Interviewer: The target is a bacterial ester cyclase, and the binder is a nanobody, with both chains numbered sequentially.

Target: MNAKDLVATYIEEVWNCGNLAALSDLTAPGFTYHLGGQPPRDLAGMEQFLAGTREAFPDWRVTVESIVGNESLVAVRWSGEVTHLGLFHGAPATGKKVSVSGINLYRIEGGKVAQEWEQMDSLGMLGQLGILPT

Starting nanobody: QVQLVESGGGSVQAGGSLRLSCAASGSIRGFSTMGWYRQAPGKQRELVAAINPQGETSYADFVKGRFTISRDNAKNTVYLQMNSLKPEDTAVYYCKASQVNPGNIWDVTDYWGQGTQVTVSS

Folding the sequences together gives this model.
Amino acid sequence: MNAKDLVATYIEEVWNCGNLAALSDLTAPGFTYHLGGQPPRDLAGMEQFLAGTREAFPDWRVTVESIVGNESLVAVRWSGEVTHLGLFHGAPATGKKVSVSGINLYRIEGGKVAQEWEQMDSLGMLGQLGILPT
Amino acid sequence: QVQLVESGGGSVQAGGSLRLSCAASGSIRGFSTMGWYRQAPGKQRELVAAINPQGETSYADFVKGRFTISRDNAKNTVYLQMNSLKPEDTAVYYCKASQVNPGNIWDVTDYWGQGTQVTVSS
Repeated sequence: MNAKDLVATYIEEVWNCGNLAALSDLTAPGFTYHLGGQPPRDLAGMEQFLAGTREAFPDWRVTVESIVGNESLVAVRWSGEVTHLGLFHGAPATGKKVSVSGINLYRIEGGKVAQEWEQMDSLGMLGQLGILPT
Repeated sequence: QVQLVESGGGSVQAGGSLRLSCAASGSIRGFSTMGWYRQAPGKQRELVAAINPQGETSYADFVKGRFTISRDNAKNTVYLQMNSLKPEDTAVYYCKASQVNPGNIWDVTDYWGQGTQVTVSS
């Protein structure tokens, strides 16, 4: 499986399906996940993050809009529409449909995802939910 | 240090009304979501109503139009107007306010009041 196919599979199984066995199988030892300026998460932290995301947005699913890279580094532009159906950032479920988008960068090592960096439109997401303070 | 102080609880007859208030004090930036929860003896705390900074509201199904949440952002205060009260509404009512960290918008701190008793008799 080439690097782009690996990353496409990772997004589908891990992000879109919440498949924790796939998360373990597709990531390298010492895997780290980086969301914006937050402290990095190790594999256990990523599992917690995915669980929280799916609790708040049970229909979480993103579309790969663009994918580019080589055998060691892959970038993905993604988008999705998700529904706010659980507790998120102090807000009870609102039922709102929210547009999400971002770009992730993946470092590939030994046919596995070694690092994932995510930059998403956080202000857009939180603004659509109405939870940014005025 | 942020403190939330509820007021306006008490005892009323079924069909009566009460207005709860919750004022925030201390050194505070504006709140994100503010709301009211309740807990009856032997039950879990449950959402009653929430209101976001844009004034959009969310209500539990049991409210059925009887309660109205509102907020005054300038005073960091949230209100719950409770009409057509039923004995089933008897509970301790808690104010909740959430604050988004401006340095990390994914970091949220929740504040809770001490609670105010509402008792509705037949």

What is the site like?

Designer: It centers on the target's F88–K96 stretch and its C-terminal helix and tail, S122–T134. The nanobody's CDR1 and CDR2 meet the first stretch and the tail, while CDR3 rests I105 and W106 against the helix. All structures here are models, so every effect on binding is a prediction.

Interviewer: What do S58→N in the nanobody's CDR2 and S98→R and I105→G in CDR3 do?

Designer: Predicted binding is far weaker, with no reliable placement on the target. Both serines make only marginal contact, but I105 lies against the target's S122, L123 and L126. Losing that hydrophobic side chain is a plausible cause.

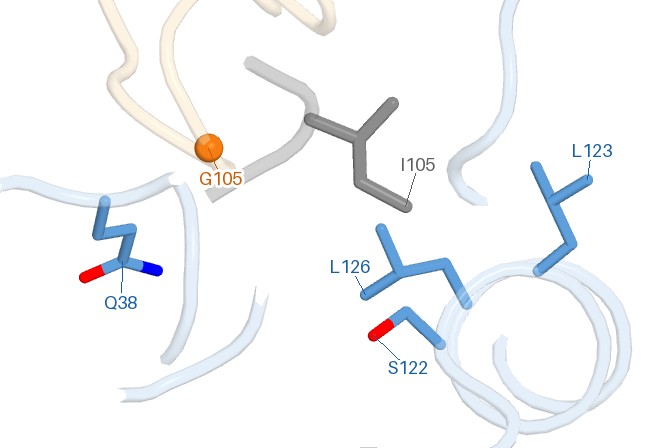
I105→G near target S122, L123 and L126, with the old side chain gray, the new orange and target residues blue. Each close-up shows one of several predicted models, with close polar atoms joined by dashes; the discussion ignores those that don't recur across predictions.

Interviewer: And F31→A in CDR1 with E56→Y in CDR2?

Designer: The pair is predicted to be severely damaging, leaving the binding mode uncertain. F31 only grazes the target's P133, whereas E56 forms a salt bridge with its K96, which neutral tyrosine cannot reproduce.

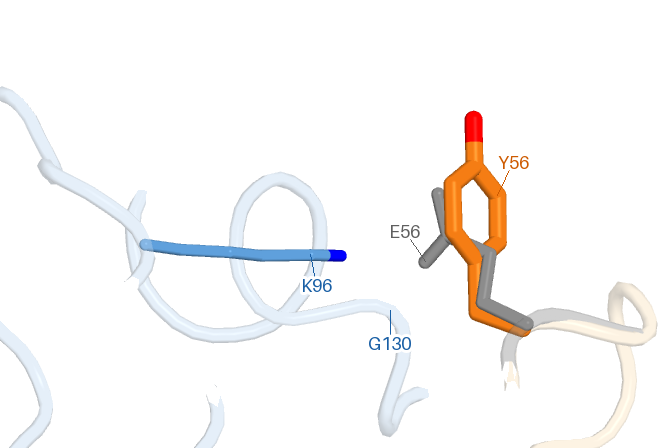
E56→Y near target K96 and G130.

Interviewer: What about S32→L in CDR1 with S98→T?

Designer: Predicted binding is reduced. Leucine trades serine's hydrogen bond to the target's I131 backbone for contacts with F88, H89, A91 and I131, while T98 stays peripheral. The nanobody shifts, perhaps to accommodate the extra bulk.

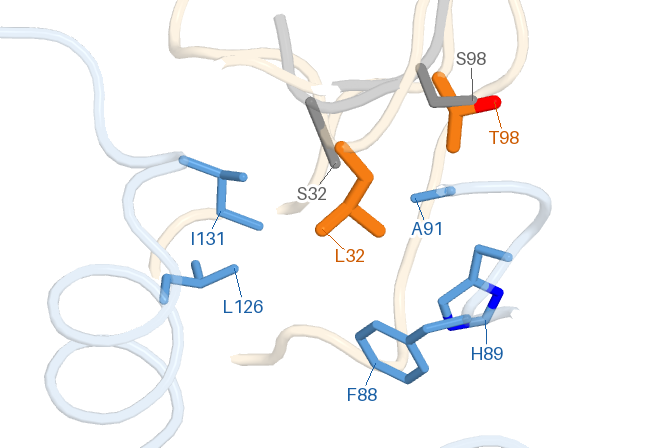
S32→L and S98→T near target F88, H89, A91 and I131.

Interviewer: Suppose T33→I in CDR1 comes with E56→Q and, in CDR3, D110→N?

Designer: That is expected to reduce affinity sharply, and no dependable complex emerges. Glutamine removes the charge facing K96, isoleucine enlarges a residue resting on the target's G90 and A91, and D110 hardly reaches G90. Their effects cannot be separated.

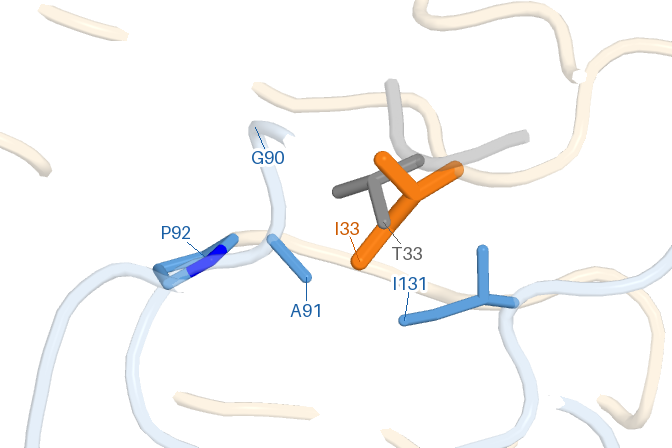
T33→I near target G90 and A91.

Interviewer: And methionine at two positions, T33→M and E56→M?

Designer: Predicted binding is weaker. M33 keeps threonine's contacts, but M56 exchanges the salt bridge for contact with the target's T94, probably a poor trade. The nanobody's P53 also loses I131 and L132.

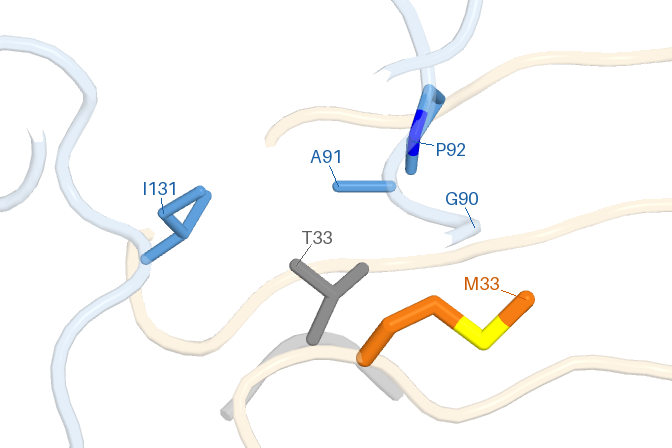
T33→M near target G90 and A91.

Interviewer: How do Q54→D in CDR2 and G103→R in CDR3 fare?

Designer: They are predicted to be advantageous, and this variant replaces the starting design as the template, the basis for further mutations. D54 keeps glutamine's contact with the target's G130 and adds a salt bridge to K96. That is the likelier explanation, since position 103 has no persistent contact before or after.

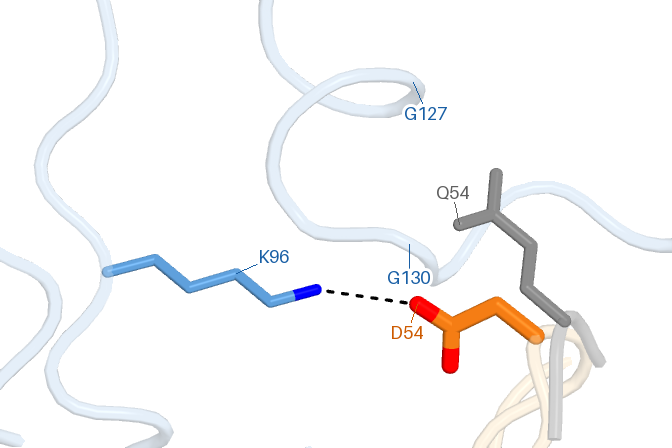
Q54→D near target K96 and G130.

Interviewer: What about G30→S in CDR1, with P102→L and I105→L in CDR3?

Designer: Predicted binding is improved, so all three enter the template. L102 reaches the target's P133, which proline does not. L105 keeps the helix contacts and makes a backbone hydrogen bond to H89, while the nanobody's W106 gains F49 and a backbone hydrogen bond to Q38. S30 remains marginal, suggesting that a better CDR3 fit is responsible.

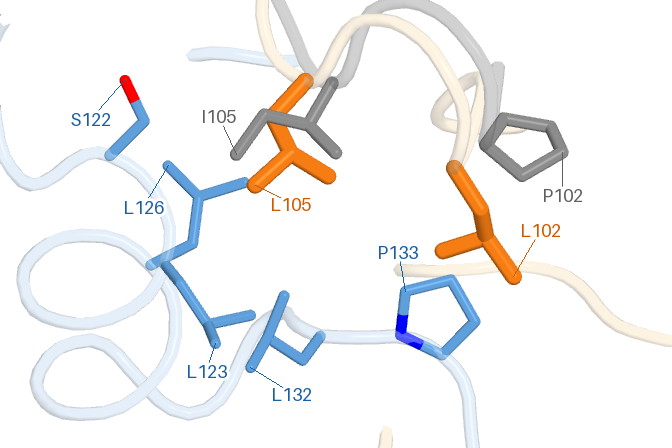
I105→L and P102→L near target L123, L126 and P133.

Interviewer: And F31→S and T33→E, plus N52→S in CDR2?

Designer: Predicted binding is much weaker, without a credible docked arrangement. Glutamate would bring a charge against uncharged G90 and A91, and serine shortens a side chain touching I131. Either could matter, as could losing F31's ring.

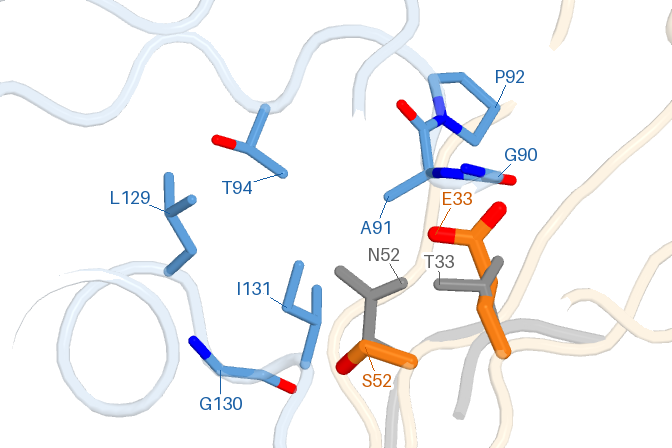
T33→E and N52→S near target G90, A91 and I131.

Interviewer: What happens with S30→D and CDR2's P53→L?

Designer: They are expected to reduce affinity greatly. D30 loses serine's faint contact with the tail. L53 keeps P133 and gains a backbone hydrogen bond to G130, but gives up I131 and L132. Hydrogen bonds from the nanobody's S32 and D54 also disappear, so proline's rigidity may help position this region.

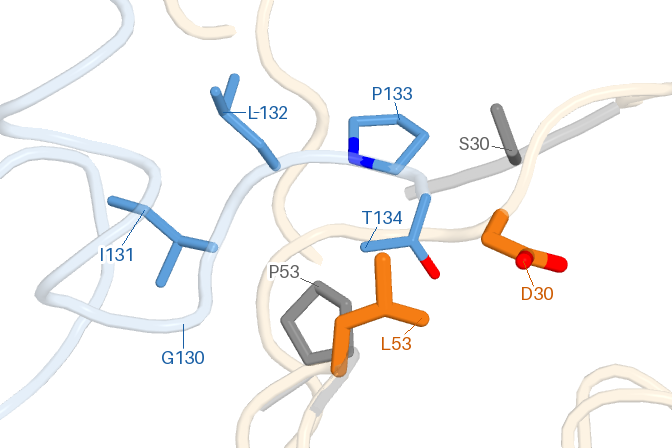
P53→L and S30→D near the target's G130–T134 tail.

Interviewer: And F31→I with E56→D?

Designer: Predicted binding is stronger, making this the template. The contacts do not show why: I31 still just brushes P133, and the shorter D56 preserves the salt bridge to K96.

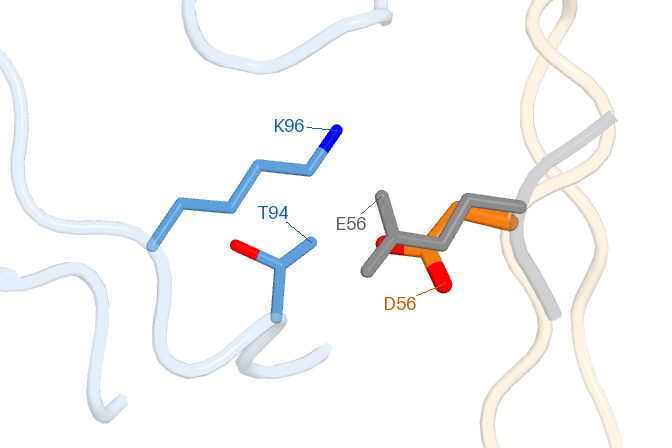
E56→D near target T94 and K96.

Interviewer: Within CDR3, what do W106→Y and V108→Q do?

Designer: They are predicted to be highly damaging. Tyrosine retains the hydrogen bond to the target's S122 but loses F49, F88, M125 and the backbone bond to Q38. Its smaller ring probably underfills this largely hydrophobic pocket. Q108 keeps valine's H89 contact and adds a hydrogen bond to G90's backbone, apparently too little to compensate.

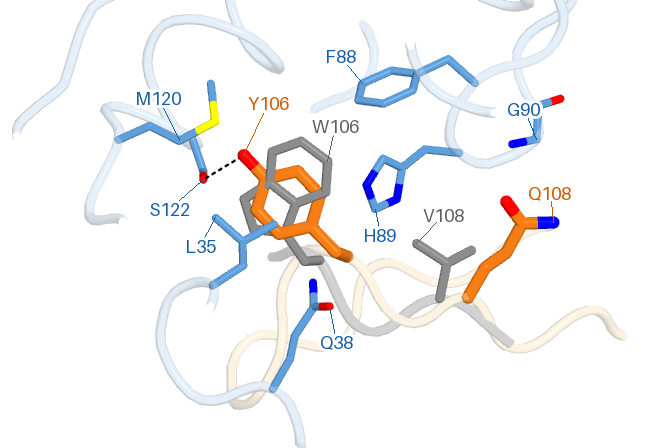
W106→Y and V108→Q near target F88, H89, G90 and S122.

Interviewer: How about S32→Y with CDR3's D107→R?

Designer: Predicted binding is drastically reduced, and the nanobody's placement becomes unreliable. A bulky ring replaces the serine bonded to I131 and may crowd the site. The charge reversal, at a position skimming the target's Q38, could also contribute.

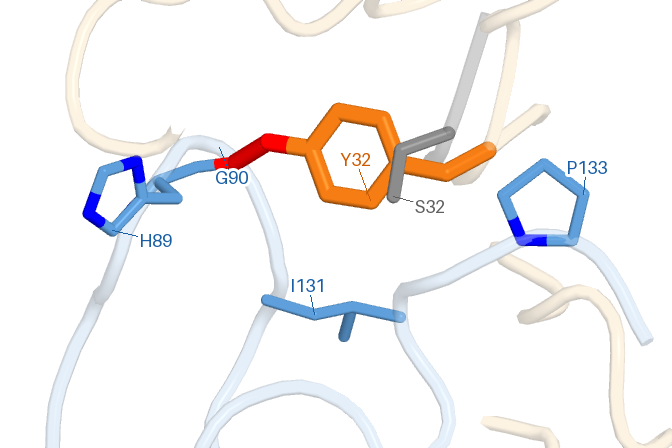
S32→Y near target H89, I131 and P133.

Interviewer: And S32→A with L105→Y?

Designer: This pair is expected to reduce affinity. Alanine touches P133 but lacks the hydroxyl that bonds to I131. Y105 still meets the helix, yet its backbone hydrogen bond to H89 is gone, as is L102's contact with P133.

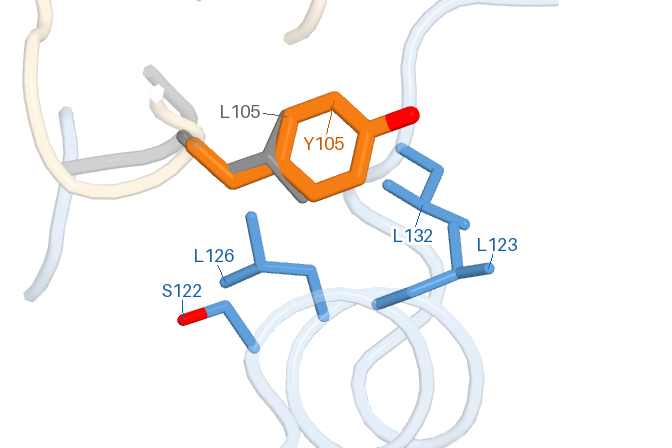
L105→Y near target S122, L123 and L126.

Interviewer: What do T33→V and D54→K give?

Designer: Predicted binding is weaker. Valine keeps G90 and A91 and adds I131. K54 hydrogen-bonds to the target's G127 backbone but loses the salt bridge and the backbone bond to G130. A positive charge near K96 is the likely drawback.

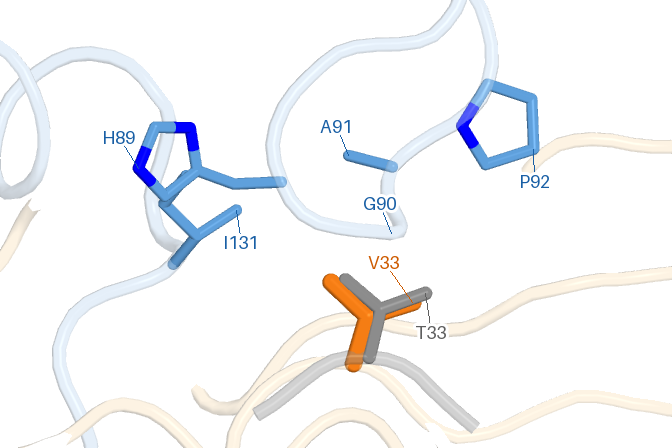
T33→V near target G90, A91 and I131.

Interviewer: And CDR2's A50→P with S98→N?

Designer: These are predicted to be damaging. P50 touches the target's P92 as alanine does, and N98 sits closer against G90 than serine. However, the nanobody's T33 loses G90, S58 loses P92 and W106 loses M125, suggesting a disturbed fit.

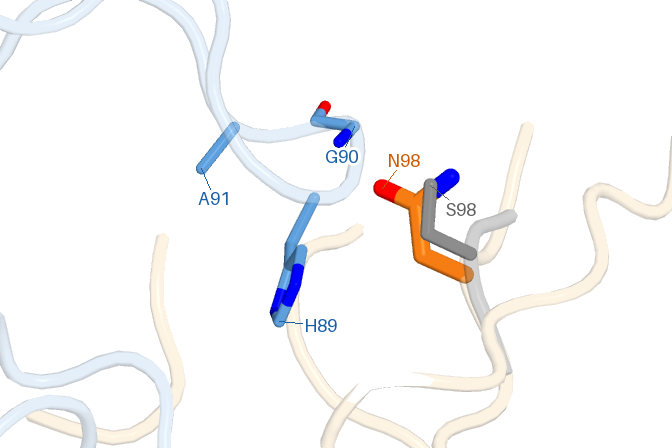
S98→N near target H89 and G90.

Interviewer: What about S32→P, L102→G and L105→D?

Designer: Predicted binding is far weaker, with no trustworthy pose. Proline removes the hydroxyl bonded to I131, glycine removes the side chain against P133, and aspartate would put a charge beside L123 and L126. Any of these could be costly.

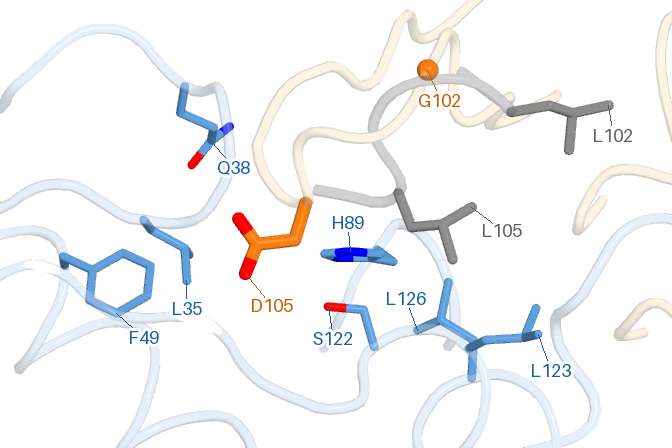
L105→D and L102→G near target S122, L123 and L126.

Interviewer: And S32→G with S58→L?

Designer: Predicted binding is reduced. Glycine only grazes I131 and P133, without serine's hydrogen bond. Leucine meets P92 just as S58 does, and L105 gains L132, which seemingly does not offset the loss.

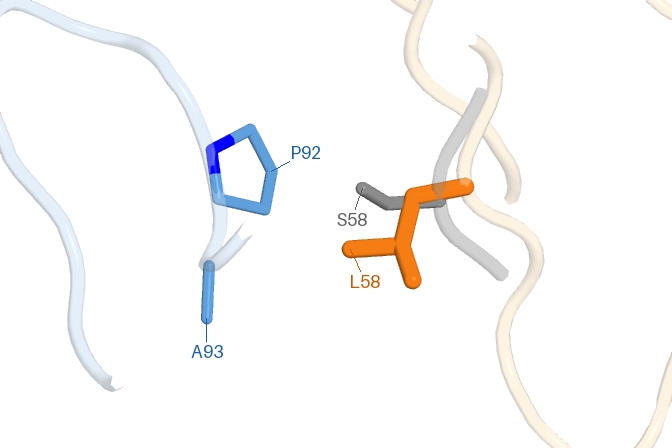
S58→L near target P92 and A93.

Interviewer: Which design is best overall?

Designer: The template carrying G30→S, F31→I, Q54→D, E56→D, P102→L, G103→R and I105→L. Its modeled interface is confident, and predicted binding is far stronger than at the start.

Final nanobody: QVQLVESGGGSVQAGGSLRLSCAASGSIRSISTMGWYRQAPGKQRELVAAINPDGDTSYADFVKGRFTISRDNAKNTVYLQMNSLKPEDTAVYYCKASQVNLRNLWDVTDYWGQGTQVTVSS

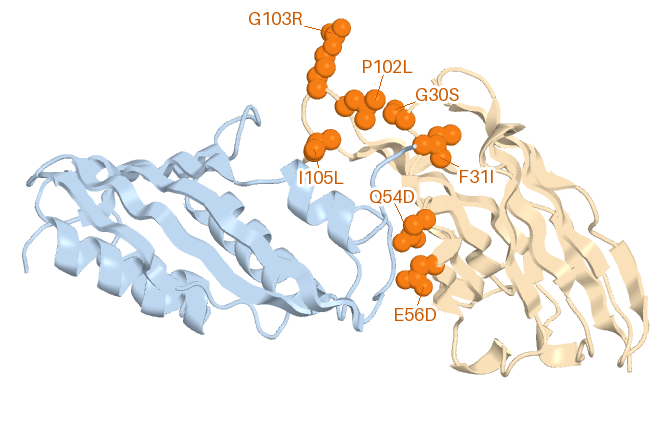
The final complex, with the target pale blue, the nanobody pale orange and side chains that differ from the start as orange spheres.

Interviewer: What does this target want from a binder?

Designer: The mutations come in groups, so individual preferences are inferred. In CDR3, the predictions favor tryptophan at 106 for the pocket lined by the target's F49, F88 and M125, leucine at 105 against L123 and L126, and leucine at 102 against P133. In CDR2, they favor aspartates at 54 and 56 facing K96, proline at 53 along the tail, and alanine at 50 against P92. In CDR1, they favor serine at 32, bonded to I131's backbone, and threonine at 33 against G90 and A91. They argue against removing the negative charges near K96, replacing S32 or T33, shrinking W106, or putting glycine, a charge or an aromatic ring at 105.